# Side-chain substitutions in a nanobody against an XRE family regulator

The target is an XRE family transcriptional regulator from Pseudomonadota.

Target sequence: MNLPPDQPPPAKLKLTPEERRARQADRLTTIRLRMAIGHELNARSITTPAAIGEALGMPAAEATSLLTRRQWREGDVARLKAAAARLGLQVPPMAGVEVHLRPD

Starting nanobody, numbered sequentially along the chain: QVQLVESGGGLVQPGGSLRLSCAASGFTMSDHFMTWVRQAPGKGPEWIAVIIDEDLSLRTDSTKGRFTISRDNAKNTLYLQMTSLKPEDTALYYCAKSEFFFLYDEYRGPGTQVTVSS

Here is the predicted structure of the unmutated complex.
């Protein structure tokens, strides 16, 4: 039952330029989603880990990790979209914000 | 014990430049979102910029690209490079350690005053 769902993947030697660009696009999408979700939770005064977990339909630790994770992780865009949908959000553009990505 | 101490503010003429510093102790800065916020007299706080990680940062477009956030992890120090300063940039500038963008004020420093006088 618990095998092998968390088996670590084989070590990657190096990301291709296309893979790196795709991961950065996902990171930007997750930032947009996290900002939208965070603004909505704050507007509803849902600011404790327990309340956030209840609002997103997941354990408090999982919700906190999802909203604050800084590293790219496969599947985060889908998880964040599901969380936004649970709150009734449409994902808005990042108006008034400039994004700065460091070159590799 | 978490501590944030800003420095580098002062009086500057319009068009001038300043580099603000925020020295952190009691935590590893690279493990957190680090933010610059300013507050002008009689106004609410305005976020300026946030570092997400080593290769990604966000900044408000209201400063027209004149301010750049950066970090030196070896020194546990956050920076704000300010150029082409204008009188409307006059404010108390402070850094903050945050878990979420909307909870940026959980830990903040006392701030450093920037005054741009024509």
């Amino acid at each position: 039952m618990n095998l092998p769902p968390d088996q670590p993947p084989p070590a990657k030697l190096k990301l291709t330029p296309e893979e790196r660009r795709a991961r950065q696009a996902d990171r930007l999408t997750t930032i947009r989603l996290r900002m939208a979700i965070g603004h909505e939770l704050n507007a509803r005064s849902i600011t404790t880990p327990a309340a956030i977990g209840e609002a997103l339909g997941m354990p408090a630790a999982e919700a906190t990790s999802l909203l604050t994770r800084r590293q790219w992780r496969e599947g985060d865009v889908a998880r964040l979209k599901a969380a936004a949908a649970r709150l009734g959000l449409q994902v808005p553009p990042m108006a008034g914000v400039e994004v700065h990505l460091r070159p590799d | 014990q978490v501590q944030l101490v800003e420095s580098g503010g002062g009086l500057v003429q319009p068009g001038g430049s300043l580099r603000l510093s925020c020295a952190a102790s009691g935590f590893t800065m690279s493990d957190h979102f680090m933010t610059w916020v300013r507050q002008a007299p009689g106004k609410g706080p305005e976020w300026i910029a946030v570092i997400i990680d080593e290769d990604l940062s966000l900044r408000t477009d209201s400063t027209k690209g004149r301010f750049t956030i950066s970090r030196d992890n070896a020194k546990n120090t956050l920076y704000l490079q300010m150029t082409s300063l204008k009188p409307e940039d006059t404010a108390l500038y402070y850094c903050a350690k945050s878990e979420f963008f909307f909870l940026y004020d959980e830990y903040r420093g006392p701030g450093t005053q920037v005054t741009v006088s024509s």

All structures and binding effects here are computed, and would need experiments to confirm them.

## Phe100Ile and Phe101Leu

In the binder's CDR3, Phe100 rests on target Leu67 and Thr68, and Phe101 on Ile31 and Met35. What happens when both become aliphatic?

Computed binding goes up, and this design replaces the start as the reference, the basis for further substitutions and comparisons. Ile100 keeps Thr68, while Leu101 only grazes target Arg34 and Gly38. Smaller side chains may fit these helices more easily, though neither substitution can be credited alone.

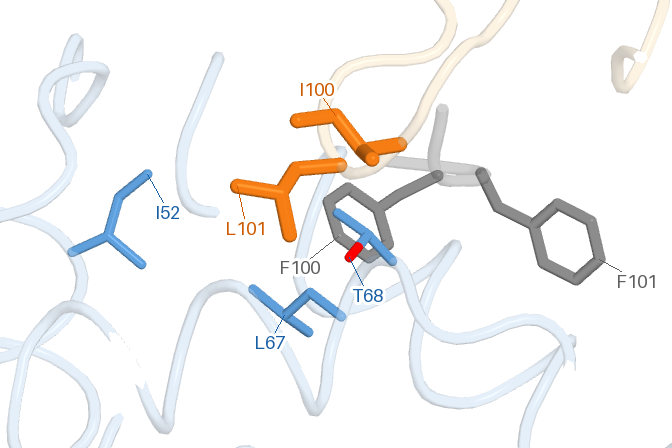
Phe100Ile and Phe101Leu near target Ile52, Leu67 and Thr68, with old side chains gray, new ones orange and target residues blue. These views use one predicted model apiece and draw its polar contacts as dashes; the text follows the consensus of the predictions, so the two can differ.

## Arg59Leu and Phe102Tyr

Arg59 in CDR2 forms a salt bridge and a backbone hydrogen bond with target Glu98, while Phe102 in CDR3 brushes Gly38 and Asn42. How do leucine and tyrosine compare?

The pair is predicted to be tolerated, and the reference stays. Leu59 keeps the backbone bond and leans on target His100, while Tyr102 meets Met35, Gly38 and His39. The added packing may offset the lost salt bridge.

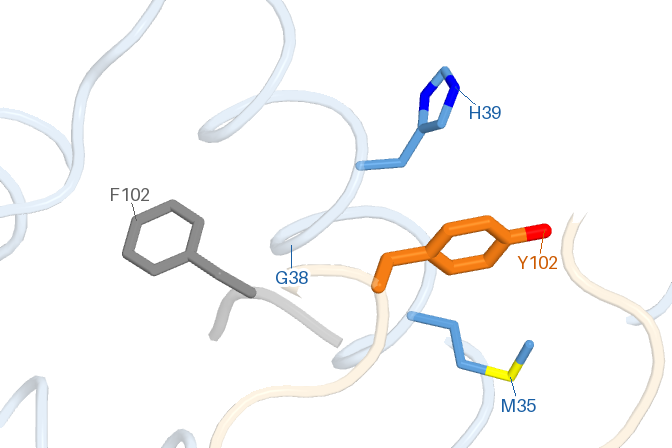
Phe102Tyr beside target Met35, Gly38 and His39.

## Asp55Thr and Leu101Met

What follows from changing CDR2's Asp55, which lies against target Arg102 and bonds to its backbone, together with the lightly engaged binder Leu101?

Computed binding holds steady, so neither substitution is kept. Thr55 retains the backbone bond, which needs no particular side chain, and touches target Asp104. Met101 reaches target Arg34 without evident benefit.

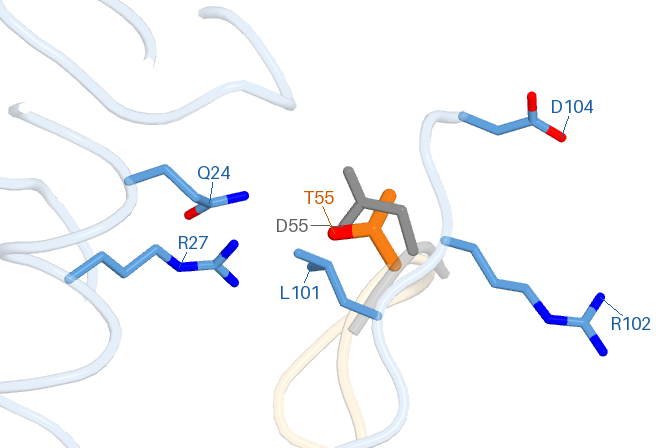
Asp55Thr among target Arg27, Arg102 and Asp104.

## Glu54Gln and Leu56Pro

In CDR2, Glu54 skims target Arg102, and Leu56 nestles against target Arg27, Leu28 and Leu101. What do glutamine and proline do here?

They are predicted to be harmful and are dropped. No reliable bound arrangement emerges, so new contacts are unknown. Proline may distort the stretch that pairs with the target's backbone, but its effect is not isolated.

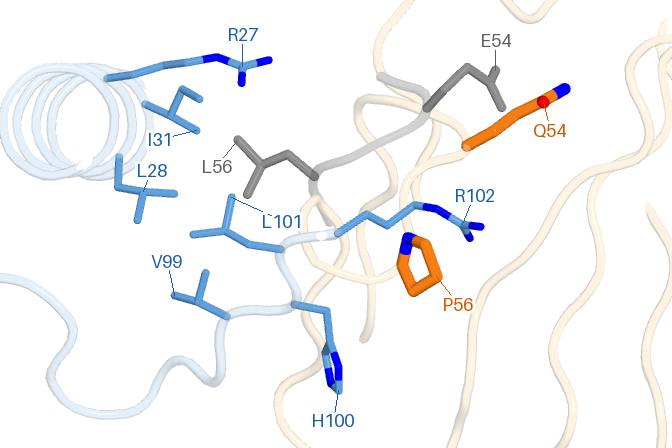
Glu54Gln and Leu56Pro overlaid on the reference pose, near target Arg27, Leu28, Leu101 and Arg102.

## Glu99Lys

Glu99 in CDR3 has no lasting contact with the target. Does reversing its charge matter?

Computed binding goes up sharply, making this design the reference. Lys99 only brushes target Leu67 and Thr68, while binder Leu58 gains packing against Met35 and binder Leu101 against Arg34. The lysine's own contacts do not explain so large a gain, which may come from altered electrostatics or loop shape.

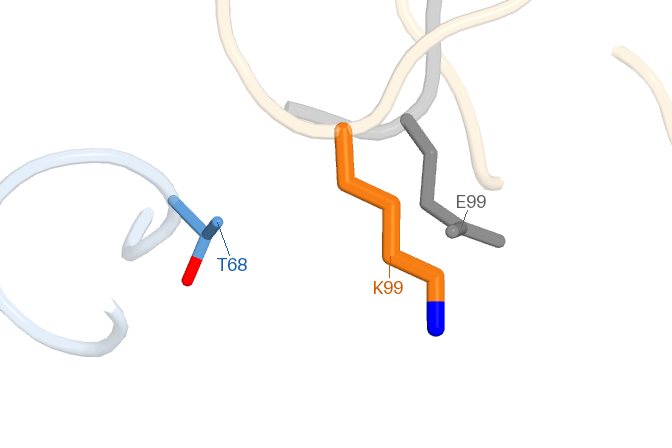
Glu99Lys near target Thr68.

## Tyr104Leu

What if Tyr104, a CDR3 residue just within reach of target Asn42, becomes leucine?

The substitution is predicted to be harmless, but is not adopted. Leu104 meets Asn42 just as lightly, and the binder's framework Trp47 loses contact with target Met35. The ring at 104 seems to contribute little.

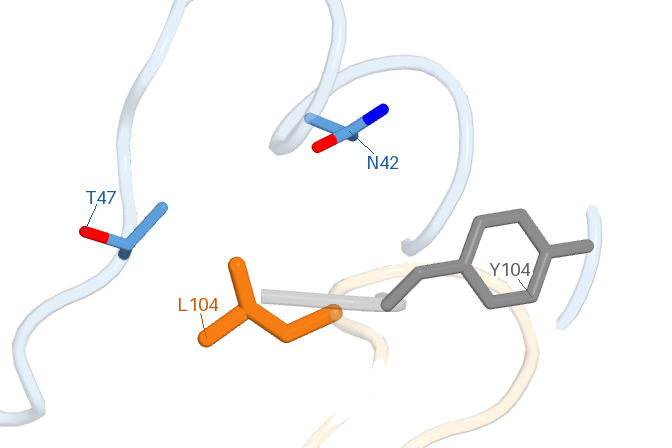
Tyr104Leu near target Asn42 and Thr47.

## Ser57Lys and Leu101Lys

Ser57 in CDR2 pairs with the backbone of target His100, and binder Leu101 lies against Arg34 and Met35. How does lysine fare at both positions?

Computed binding goes down steeply, no dependable pose is found, and the reference stands. A positive charge beside target Arg34 and nonpolar Met35 is a plausible cause, although Lys57 may contribute.

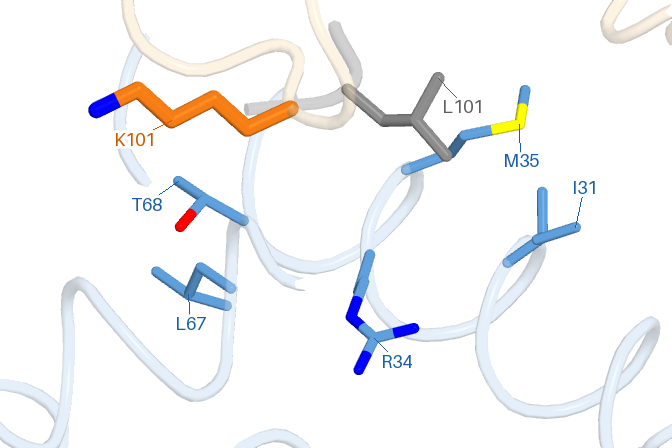
Leu101Lys with target Ile31, Arg34 and Met35.

## Phe33Ser and Asp53Tyr

Phe33 in CDR1 presses against target Arg70, and Asp53 in CDR2 forms a salt bridge with Arg27. What comes of removing one ring and adding another?

This design is predicted to be damaging to binding and is set aside. Ser33 hardly reaches Arg70, while Tyr53 lies against both arginines. Its packing apparently cannot replace the charge pair and the original ring together.

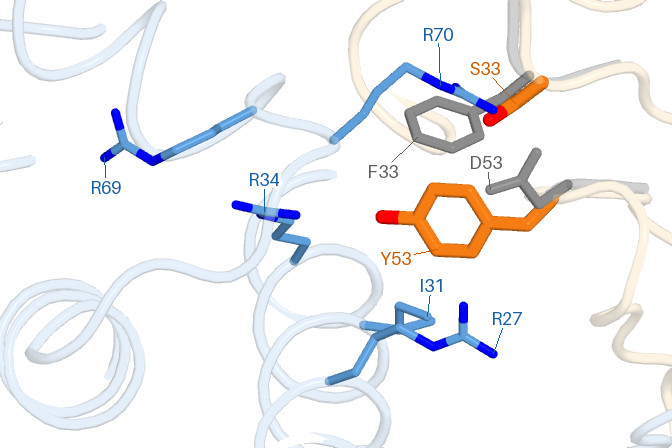
Phe33Ser and Asp53Tyr near target Arg27 and Arg70.

## Phe33Asp and Arg59His

Suppose binder Phe33, next to target Arg70, becomes acidic while Arg59, the partner of target Glu98, becomes histidine. How does binding respond?

The combination is predicted to be very harmful and is discarded. Asp33 forms a salt bridge with Arg70, and His59 hydrogen-bonds to target His100. However, the Glu98 salt bridge disappears, as does one between binder Asp55 and target Arg27. The new charge pair may not repay these losses and the cost of shedding water.

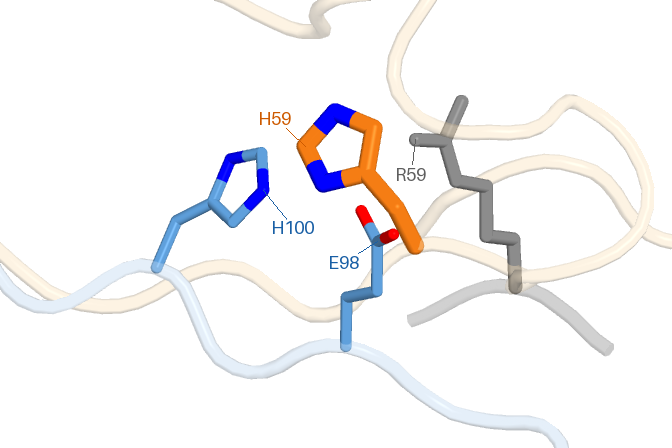
Arg59His beside target Glu98 and His100.

## Ile52Pro and Phe102Met

The binder's Ile52, in CDR2, touches target Ile31 and bonds through its backbone to Arg70, while Phe102 now rests on Met35 and His39. What do proline and methionine change?

Computed binding is essentially unchanged, and the reference remains. Pro52 keeps Ile31 but loses the hydrogen bond, and Met102 covers target Met35, Gly38 and His39. Both sites seem to accept other nonpolar shapes.

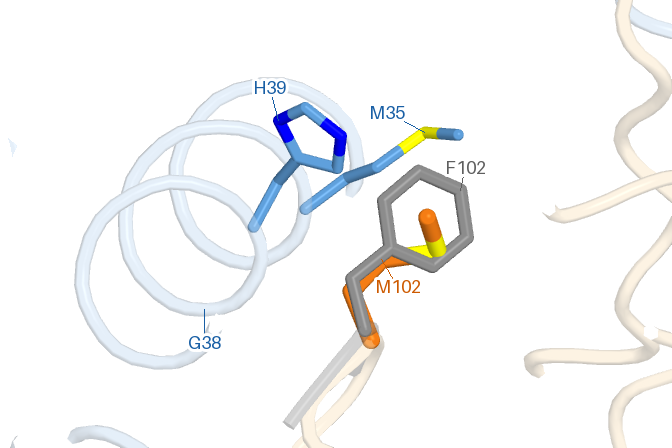
Phe102Met against target Met35, Gly38 and His39.

## Ile52Leu and Arg59Ser

What about leucine for binder Ile52, beside target Ile31, with serine for Arg59, which pairs with target Glu98?

Computed binding goes down, so both are left behind. Leu52 preserves the old contacts. Ser59 keeps the backbone bond and hydrogen-bonds to target His100, but gives up packing and charge pairing with Glu98. Serine may be too small to compensate as Leu59 perhaps does, though Leu52 could also matter.

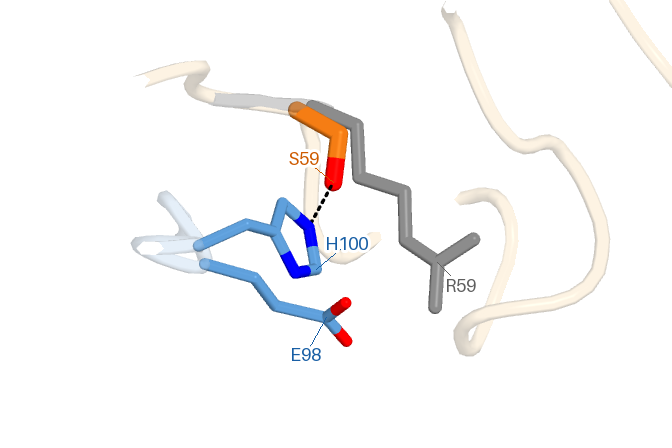
Arg59Ser beside target Glu98 and His100.

## Leu103His

Leu103 in CDR3 sits against target Leu41, Asn42 and Thr47. How does a polar ring do there?

Histidine is predicted to be tolerated, without displacing the reference. It keeps those contacts, adds target Gly38 and hydrogen-bonds to the backbone of Ile46. The bond may merely repay the cost of partly burying a polar group.

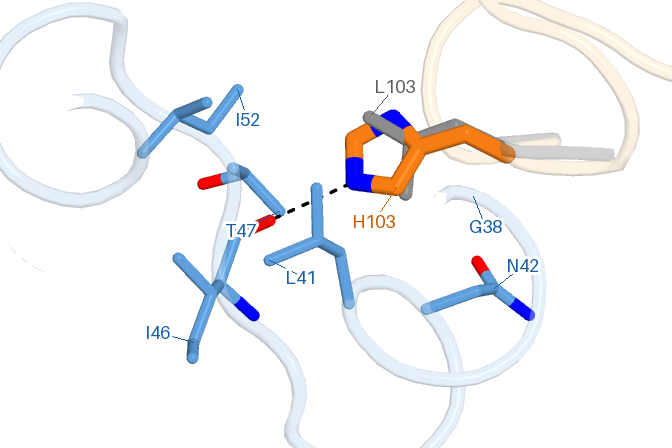
Leu103His among target Gly38, Leu41, Asn42, Ile46 and Thr47.

## Asp55Gly and Leu101Phe

Binder Asp55 now forms a salt bridge with target Arg27, and binder Leu101 contacts Arg34 and Met35. What results from glycine at the first and the original phenylalanine at the second?

Computed binding goes down a long way, and the design is dropped. Gly55 retains only the backbone bond to target Arg102, while Phe101 returns to Ile31 and Met35. A lost charge pair, a looser CDR2 and the bulkier ring could each contribute.

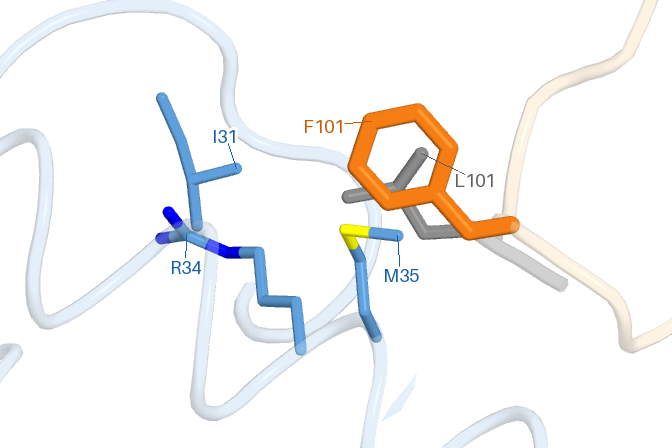
Leu101Phe against target Ile31, Arg34 and Met35.

## Leu56Trp and Arg59Glu

Binder Leu56 touches target Arg27, Leu28 and Leu101, and Arg59 complements target Glu98. What is the effect of enlarging one and reversing the other's charge?

The pair is predicted to be severely damaging and is not kept. Trp56 additionally reaches target Gln24 and Val99, and Glu59 hydrogen-bonds to His100. Repulsion from Glu98, or strain around the tryptophan, may outweigh these extra contacts.

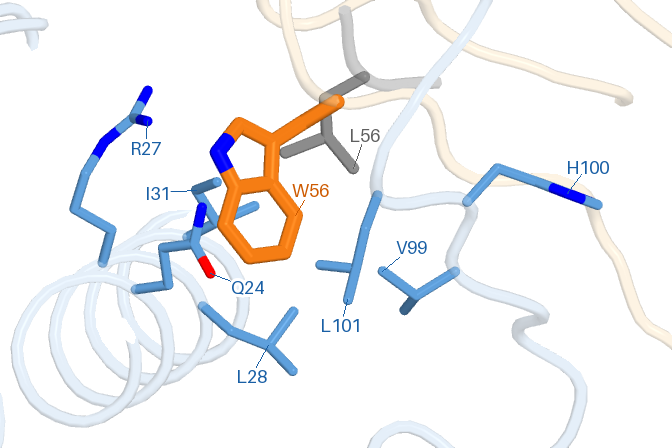
Leu56Trp among target Gln24, Arg27, Leu28, Val99 and Leu101.

## Ile100Val

Binder Ile100 spans target Leu67 and Thr68 in the reference. Does one carbon fewer make a difference?

The trim is predicted to be harmless, and isoleucine stays. Val100 holds Leu67 while binder Phe33 picks up Thr68, so small rearrangements may absorb the change.

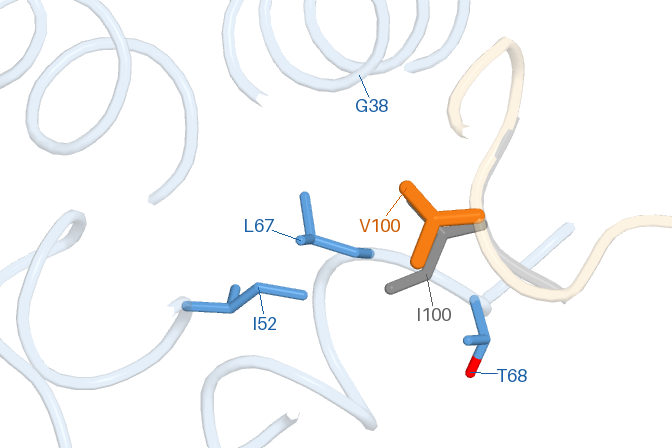
Ile100Val near target Leu67 and Thr68.

## Leu101Lys and Phe102Leu

Binder Leu101 and Phe102 together cover target Arg34, Met35 and His39. How do lysine and leucine suit this helix?

They are predicted to be very harmful, leaving the reference in place. The binder cannot be positioned with confidence. Both designs containing Lys101 fare this way, which suggests that the site disfavors positive charge, although lysine is never tested there alone.

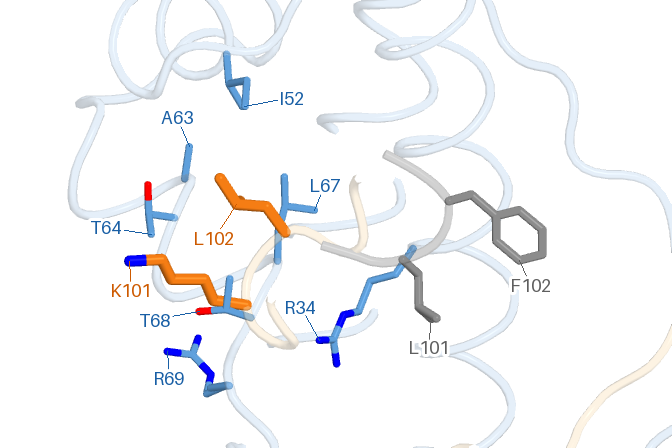
Leu101Lys and Phe102Leu overlaid on the reference pose, near target Arg34, Leu67 and Thr68.

## Asp53Gln

What happens when binder Asp53, salt-bridged to target Arg27, becomes a neutral amide?

Computed binding goes down, and aspartate is retained. Gln53 hydrogen-bonds to target Asp6, Arg27 and the backbone of Arg70, while binder Leu56 and Leu101 each lose some packing. As with Tyr53, neutral contacts seem a poor replacement for the negative charge.

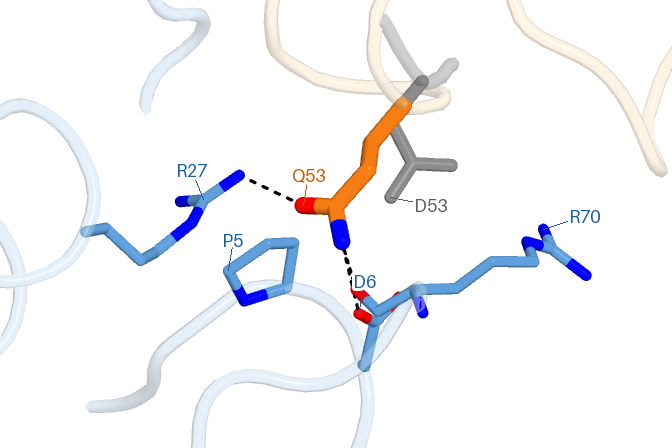
Asp53Gln among target Asp6, Arg27 and Arg70.

## Ile52Val and Phe102Gly

Binder Ile52 contacts target Ile31 and Arg70, and Phe102 lies on Met35 and His39. What does shrinking both do?

The pair is predicted to be advantageous, and this design becomes the reference. Val52 keeps Ile31, while the backbone of Gly102 hydrogen-bonds to target His39 and Asn42. Binder Trp47, Val50 and Leu56 gain contacts with His39, Met35 and Ile31, respectively. Less bulk may let the helix settle closer, though the two substitutions' shares are unknown.

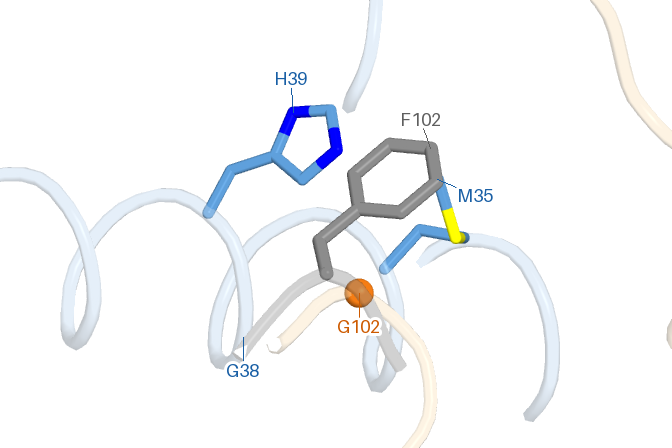
Phe102Gly beside target Met35, Gly38 and His39.

## The resulting design

The best design overall carries Ile52Val, Glu99Lys, Phe100Ile, Phe101Leu and Phe102Gly, and its computed binding is far above that of the start.

Final sequence: QVQLVESGGGLVQPGGSLRLSCAASGFTMSDHFMTWVRQAPGKGPEWIAVIVDEDLSLRTDSTKGRFTISRDNAKNTLYLQMTSLKPEDTALYYCAKSKILGLYDEYRGPGTQVTVSS

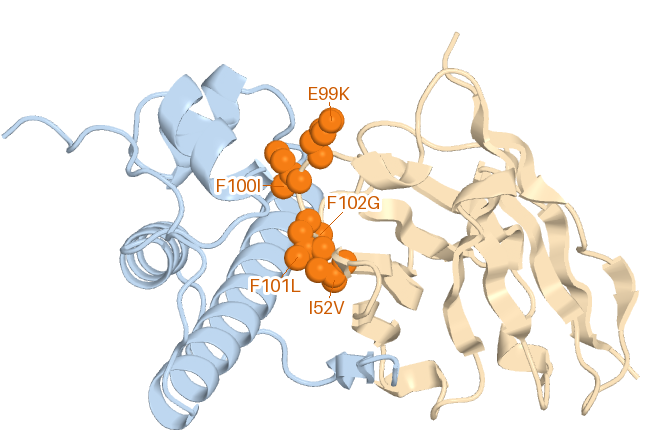
The final complex, with the target pale blue, the binder pale orange and the substituted side chains as orange spheres.

## What does this target want from a binder?

The predictions favor backbone pairing between binder positions 55, 57, 59 and 61 and the target stretch from Gly96 to Arg102, with nonpolar Val52, Leu56, Leu58 and Trp47 covering the surface around target Ile31 and Met35. They also favor acidic residues at 53 and probably 55 facing target Arg27, a ring at 33 against Arg70, and arginine at 59 opposite Glu98, although leucine is tolerated there in one pairing.

In CDR3, the preference is for lysine over glutamate at 99, the clearest single gain, and for moderate nonpolar side chains at 100 and 101. Glycine at 102 is favored in company with Val52, while 103 and 104 appear more permissive.

The predictions argue against neutralizing Asp53 and, on the evidence of paired substitutions only, against lysine at 101, glycine at 55, proline or tryptophan at 56, and small polar or acidic residues at 33 and 59. Extra contacts alone do not reliably raise computed binding.